The target is a phage head-tail connector protein from Eggerthellaceae, or possibly one domain of it. Its binding site is largely helical, mixing acidic and hydrophobic side chains, with a hydrophobic loop alongside.

Target sequence: MELLDECRIAVRVASRSLDPELEMLIADAKRDMERVGVRPELLGDDAMDAMAKSAVVCFVKSHFGLDASPDERAFFEQSYRSHVAALLNSDANSASGGGAA

The binder is a nanobody that meets this site through its CDR2 and CDR3 loops.

Starting sequence: QVQLVESGGGVVQTGDSLMLSCTVSGHTSSVKVMGWFRQTPRKQREFVAAISWTSGATIYGNSVKGRFTVSRDNAKNMVYLRMNSLKPEDTAVYFCAVRLVPGYYLRQPERYDYWGQGTQVTVSS

This is the structural model for those sequences.
Amino acid sequence: MELLDECRIAVRVASRSLDPELEMLIADAKRDMERVGVRPELLGDDAMDAMAKSAVVCFVKSHFGLDASPDERAFFEQSYRSHVAALLNSDANSASGGGAA
Amino acid sequence: QVQLVESGGGVVQTGDSLMLSCTVSGHTSSVKVMGWFRQTPRKQREFVAAISWTSGATIYGNSVKGRFTVSRDNAKNMVYLRMNSLKPEDTAVYFCAVRLVPGYYLRQPERYDYWGQGTQVTVSS
């Protein structure tokens, strides 16, 4: 399942009319992750890391929804940050190759 | 607090191009989304375009897609709206607006936190 489809399902929207907004949120999440040190290779459309994908879904859920409650926003925002922290500490993010890479 | 100033409006002919600018000042580190809206005297503000300050991703209103391009220059705290193939129905006051959080339903004016005073664009037949 493509990331956009997963995000649409996650926010319970059947219509594609909000796809541009979802795509913007996806791009924002990826840029935010890159800024803090997540490797771009984990964020690619063709081979996106599973934890990175989950982080994007959390980011989208924290910012999507008409009048989402402060508690809902805080929960998914915290989940997003936890996923990003785990990514930063993951072997996949450190596999740039030793003295190496 | 964020201040917005639009510029570049004017009178042009059908088929012409025009570029609007929006200068963003004040607490600009908080800005997440910039939007362009337009308004005629008897209608509510119509969504024109939006751009993410974070990623540069863009969204366009259906009536302007393919003709208008929004872009940003974060270093200069500016947003631009290039309008090509202008039509009389594009005549309006154009407003820039900012949203301080990421979000959705960006086509709705009430999602935006600060607004400029607007610049008039008039397209003659």
């Amino acid at each position: 399942m493509e990331l956009l489809d997963e995000c649409r399902i996650a926010v319970r929207v059947a219509s594609r009319s909000l796809d541009p907004e979802l795509e913007m949120l996806i791009a924002d999440a990826k840029r935010d992750m890159e800024r803090v040190g997540v490797r771009p290779e984990l964020l690619g459309d063709d081979a996106m890391d599973a934890m990175a994908k989950s982080a994007v879904v959390c980011f989208v859920k924290s910012h999507f929804g008409l009048d989402a409650s402060p508690d809902e926003r805080a929960f998914f925002e915290q989940s997003y940050r936890s996923h990003v922290a785990a990514l930063l500490n993951s072997d996949a993010n450190s596999a740039s190759g030793g003295g190496a890479a | 607090q964020v201040q917005l100033v639009e510029s570049g409006g004017g009178v042009v002919q059908t088929g012409d191009s025009l570029m609007l600018s929006c200068t963003v000042s004040g607490h600009t580190s908080s800005v997440k989304v910039m939007g362009w809206f337009r308004q005629t005297p008897r209608k509510q503000r119509e969504f024109v375009a939006a751009i993410s300050w974070t990623s540069g991703a863009t969204i366009y209103g259906n009536s302007v897609k393919g003709r208008f391009t929004v872009s940003r220059d974060n270093a200069k705290n500016m947003v631009y709206l290039r309008m090509n193939s202008l039509k009389p129905e594009d005549t309006a006051v154009y407003f820039c607006a900012v949203r301080l959080v990421p979000g959705y339903y960006l086509r709705q004016p009430e999602r935006y936190d600060y607004w400029g005073q607007g610049t008039q664009v008039t397209v003659s037949s």

All structures and binding changes described here are computational predictions, not observations. Numbering runs sequentially along each chain rather than following an antibody scheme.

The first candidate mutates CDR2 residue Thr54, which rests against target Asp28 and Arg31, to Tyr. Relative to the starting design, the mutation is predicted to disfavor complex formation. Tyrosine keeps those contacts and adds hydrogen bonds to target Asp32 and Arg35, so the contacts do not explain the loss. Thr54 stays.

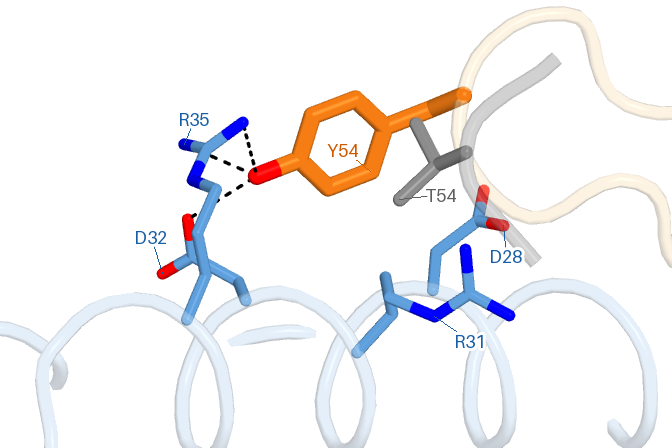
Thr54 to Tyr, with the old side chain gray, the new one orange, and target Asp28, Arg31, Asp32 and Arg35 blue. These views use one predicted model apiece and draw its polar contacts as dashes; a bond that most other predictions lack is treated as absent in the text.

Binder Ser52 touches target Met24 and hydrogen-bonds to Asp28. In the model, Ser52 to Lys renders the binder far less sticky, and it is dropped. No reliable pose emerges. Although lysine complements aspartate in charge, it is probably too long to reproduce serine's close hydrogen bond.

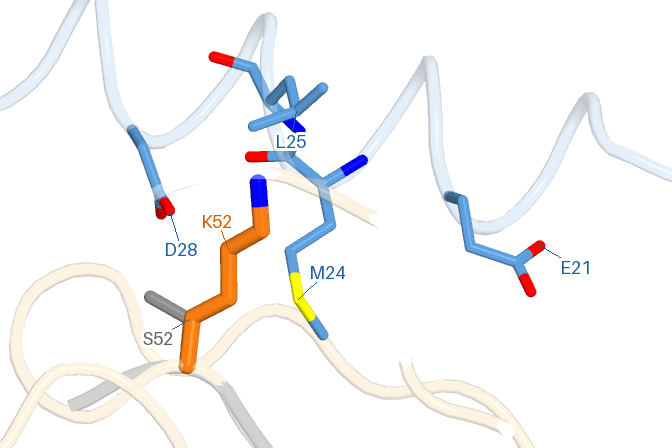
Ser52 to Lys, overlaid on the earlier pose, with target Glu21, Met24, Leu25 and Asp28.

Thr54 to Trp again replaces the threonine beside target Asp28 and Arg31. The prediction is unfavorable to binding, so threonine remains. Tryptophan contacts only target Asp32. Together with the tyrosine result, this suggests that large aromatic rings suit the position poorly.

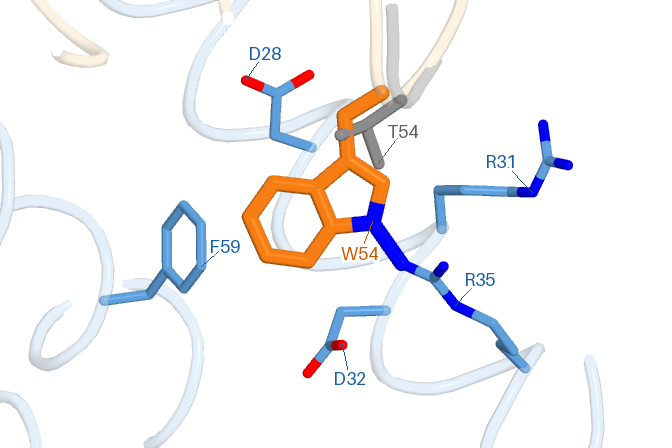
Thr54 to Trp, with target Asp28, Arg31, Asp32, Arg35 and Phe59.

Ser52 to Ala removes the hydroxyl from the residue that meets target Met24 and Asp28. Predicted binding is greatly weakened, and the mutation is rejected. The model cannot place this binder with confidence. Alanine adds no bulk, so the missing hydrogen bond is the likely cause.

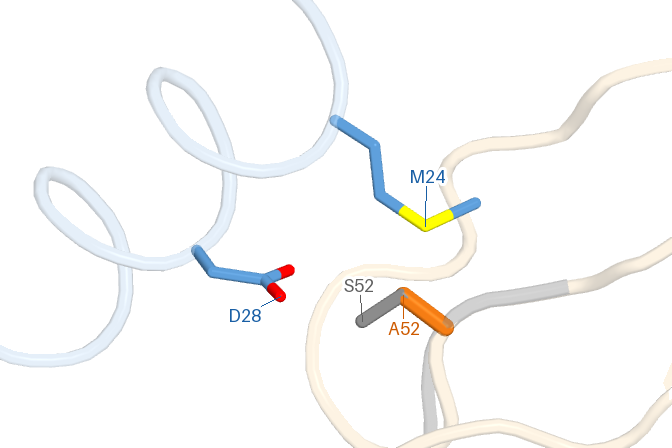
Ser52 to Ala, overlaid on the earlier pose, with target Met24 and Asp28.

Ala57 to Leu enlarges a CDR2 side chain lying against target Met24. Relative to the best design so far, it is expected to strongly disfavor complex formation, so alanine stays. Leucine reaches target Glu23 and Ala27 as well, and binder Leu106 gains a backbone hydrogen bond to target Glu21, but binder Ser55 loses its packing against target Asp28. The extra bulk may shift CDR2 on the helix.

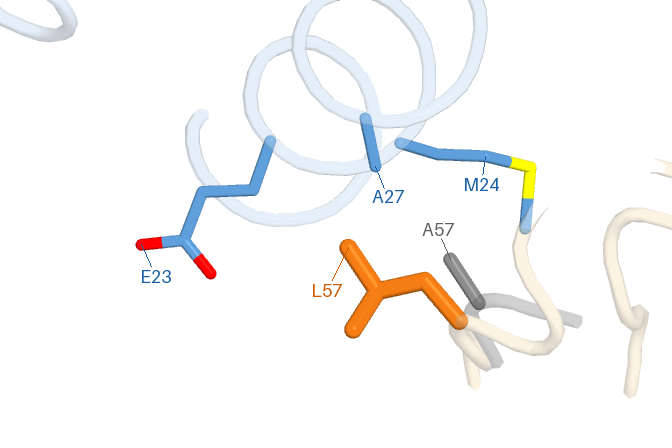
Ala57 to Leu, with target Glu23, Met24 and Ala27.

In CDR3, Tyr104 lies along target residues His63 to Leu66 and hydrogen-bonds to the Gly65 backbone. As modelled, Tyr104 to Arg makes the binder stickier, and it is carried forward. Arginine contacts only target Phe64, while binder Pro102 gains contact with target Leu25. The loop may settle better, though the contacts give no clear explanation.

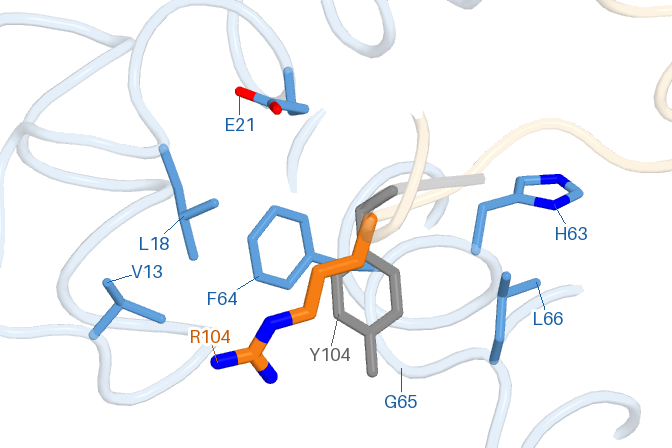
Tyr104 to Arg, with target Glu21, His63, Phe64, Gly65 and Leu66.

The next candidate pairs Arg99 to Glu with Arg107 to Ser. In CDR3, Arg99 grazes target Leu66, and Arg107 forms a salt bridge with target Glu21. The pair is computed to be highly unfavorable to binding and is discarded. Glu99 makes no lasting contact, and Ser107 only brushes Glu21. Binder Gly103 and Tyr105 gain contacts while Pro102 and Arg104 lose some. Losing the salt bridge is a plausible cost, but neither mutation is tested alone.

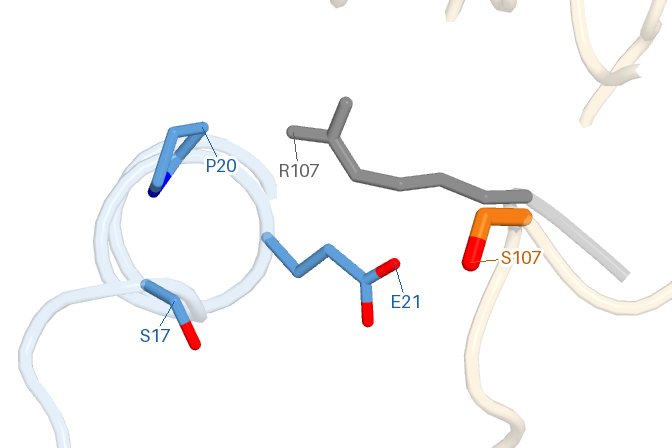
Arg107 to Ser, with target Ser17, Pro20 and Glu21.

Thr54 to Leu, Pro102 to Leu and Tyr105 to Gly come together. Thr54 contacts target Asp28 and Arg31, Pro102 contacts target Leu25 and His63, and Tyr105 skims target Leu66 and Asp67. Predicted binding improves, and all three are kept. Leu54 extends its reach to target Asp32 and Arg35, Leu102 adds target Phe59, and binder Arg104 adds target Leu66. Gly105 has no steady partner. The leucines may supply useful nonpolar surface while glycine frees the loop, but the credit cannot be divided.

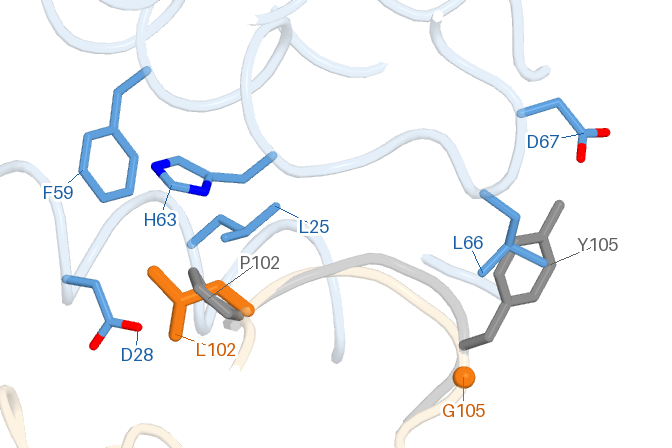
Pro102 to Leu and Tyr105 to Gly, with target Leu25, Phe59, His63, Leu66 and Asp67.

Ser52 to Asp is combined with Gly103 to Phe. The serine bonds to target Asp28, while the CDR3 glycine lightly touches target Leu25, His63 and Phe64. Relative to the best design so far, the pair is predicted to strongly disfavor complex formation, and neither is kept. The binder adopts a different pose, with Asp52 at target Phe75 and Ser79, and Phe103 at target Ile9 and Ala10. Repulsion from Asp28 or crowding by the ring could spoil the original fit.

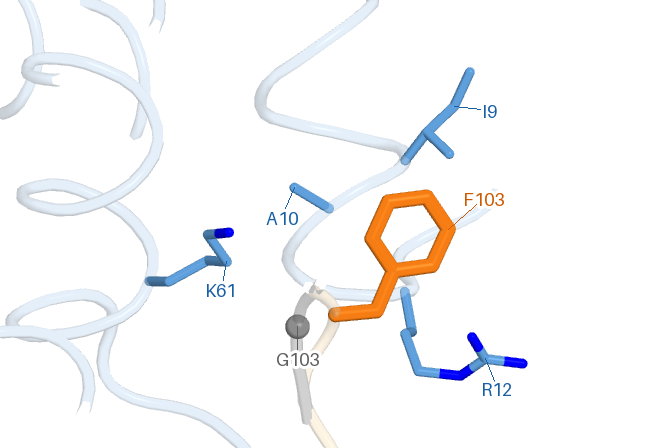
Gly103 to Phe, with the old binder overlaid on the new pose near target Ile9, Ala10, Arg12 and Lys61.

Another candidate joins Ser52 to Val, beside target Met24 and Asp28, with Arg104 to Gly. Arg104 now lies against target Phe64 and Leu66 and shares a backbone hydrogen bond with Phe64. In the model, the pair leaves the binder far less sticky and is set aside. No dependable pose is found. Losing the serine hydroxyl may be explanation enough, so the glycine's effect is unknown.

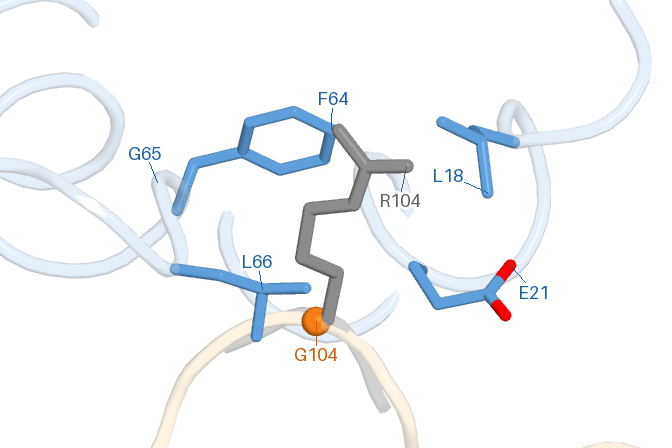
Arg104 to Gly, overlaid on the earlier pose, with target Phe64, Gly65 and Leu66.

Arg111 to Asn shortens a CDR3 side chain that leans on target Leu66. The prediction is very unfavorable to binding, and arginine stays. Asparagine scarcely reaches Leu66, and binder Arg104 loses its backbone bond to target Phe64. A short polar group probably supports this edge of the interface poorly.

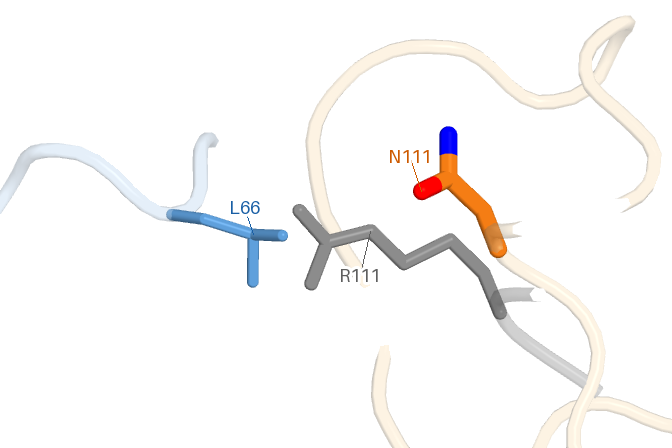
Arg111 to Asn, with target Leu66.

Arg111 to Leu alters the same contact with target Leu66. Predicted binding is about unchanged, so the best design so far keeps arginine. Leucine preserves the contact, suggesting that arginine contributes its hydrocarbon stem here more than its charge.

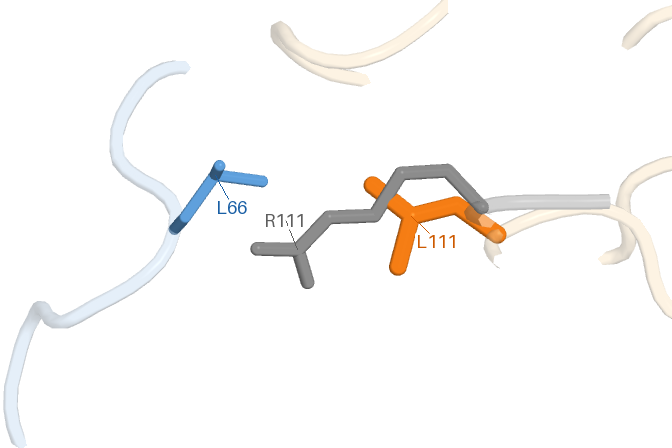
Arg111 to Leu, with target Leu66.

Gly103 to Pro changes the residue that skims target Leu25, His63 and Phe64. Relative to the best design so far, it is expected to strongly disfavor complex formation, and it is rejected. Proline meets target Glu21 and Leu25, but binder Leu102 loses target Phe59, and binder Arg104 loses its backbone bond to target Phe64. The loop probably needs a shape that glycine permits and proline does not.

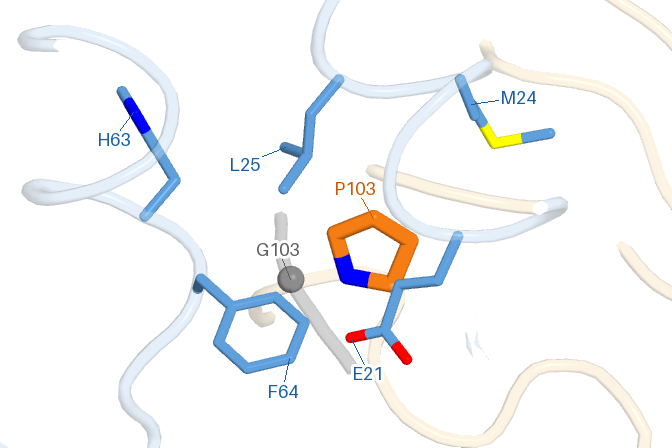
Gly103 to Pro, with target Glu21, Leu25, His63 and Phe64.

In CDR2, Ser55 sits against target Ala27 and Asp28 and hydrogen-bonds to the latter. As computed, Ser55 to Lys renders the binder far less sticky, so serine remains. The model settles on no convincing pose. As at position 52, a long cation seems a poor substitute for a compact hydroxyl.

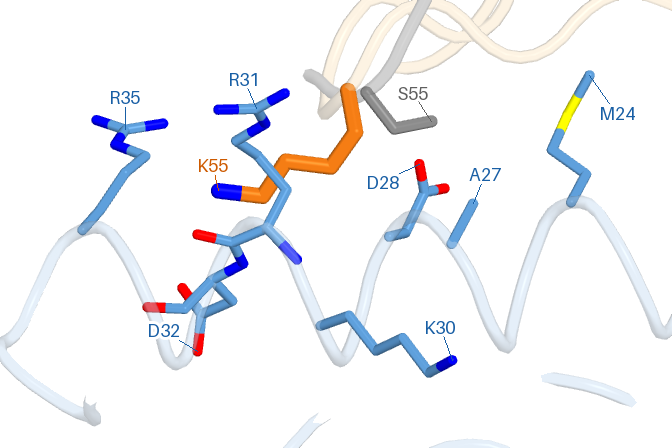
Ser55 to Lys, overlaid on the earlier pose, with target Met24, Ala27, Asp28 and Arg31.

Leu106 to Asn is paired with Arg107 to Tyr in CDR3. Leu106 touches target Glu21 and Met24, and Arg107 makes the salt bridge to Glu21. The pair is predicted to be favorable to binding and is carried forward. Asn106 hydrogen-bonds to Glu21 through both backbone and side chain, the binder's Gly105 backbone joins in, and Tyr107 rests against the same glutamate. Binder Leu102 loses target Leu25. The new network plausibly outweighs the lost salt bridge, though neither mutation can be credited alone.

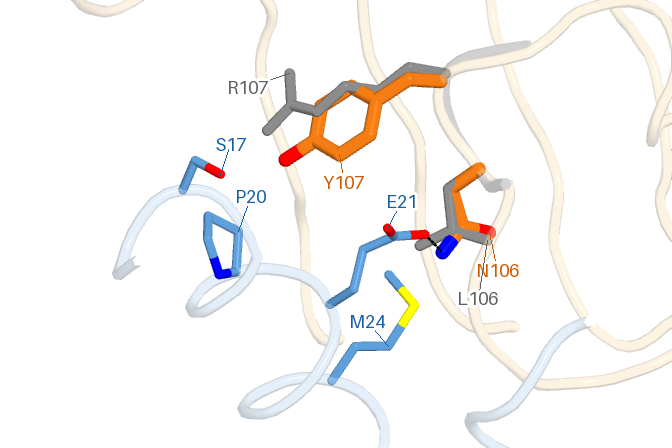
Leu106 to Asn and Arg107 to Tyr, with target Ser17, Pro20, Glu21 and Met24.

Tyr107 to His replaces the ring resting on target Glu21 with a smaller, more polar one. Predicted binding is greatly weakened, and tyrosine stays. Histidine hydrogen-bonds to Glu21, but the backbone bonds from binder Gly105 and Asn106 disappear. Although binder Leu102 regains target Leu25, binder Arg104 loses its packing with target Phe64 and nears the like-charged target Arg73. The new bond apparently comes at the expense of the wider network.

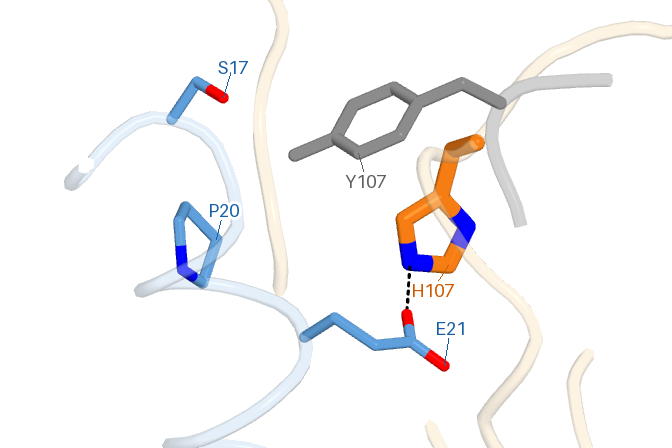
Tyr107 to His, with target Ser17, Pro20 and Glu21.

The best design overall carries Thr54 to Leu, Pro102 to Leu, Tyr104 to Arg, Tyr105 to Gly, Leu106 to Asn and Arg107 to Tyr. It is predicted to bind far better than the starting design, with a confidently modelled interface.

Final sequence: QVQLVESGGGVVQTGDSLMLSCTVSGHTSSVKVMGWFRQTPRKQREFVAAISWLSGATIYGNSVKGRFTVSRDNAKNMVYLRMNSLKPEDTAVYFCAVRLVLGRGNYQPERYDYWGQGTQVTVSS

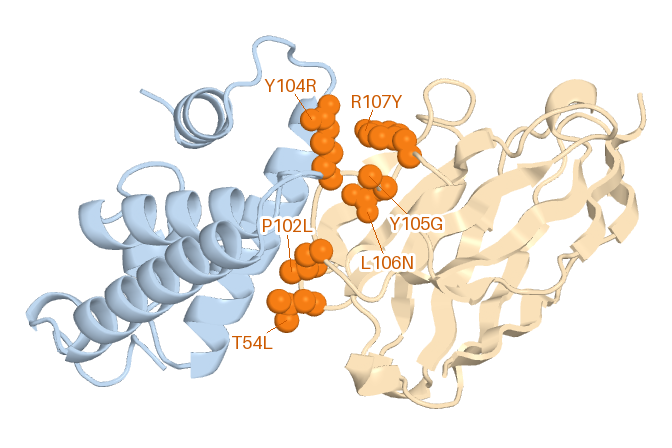
The final complex, with the target pale blue, the binder pale orange and the mutated side chains as orange spheres.

The predictions favor a binder that surrounds target Asp28 and Glu21 with neutral hydrogen-bond donors. In CDR2, this means serines at 52 and 55 for Asp28, supported by a small Ala57 on target Met24, Ile59 across target Pro20, Glu21 and Met24, and an aliphatic residue at 54. In CDR3, the favored combination is Gly105, Asn106 and Tyr107 around Glu21. Binder Leu102 covers target Phe59 and His63, while binder Arg104 holds the target loop at Phe64 and Leu66. Binder position 103 fares best as glycine, and 111 appears to need enough hydrocarbon to reach target Leu66.

The predictions argue against replacing either serine, placing large aromatics at 54, adding bulk at 57, stiffening 103, or using histidine at 107 or asparagine at 111. On this target, an added contact is worth little if it disturbs the hydrogen bonds already in place.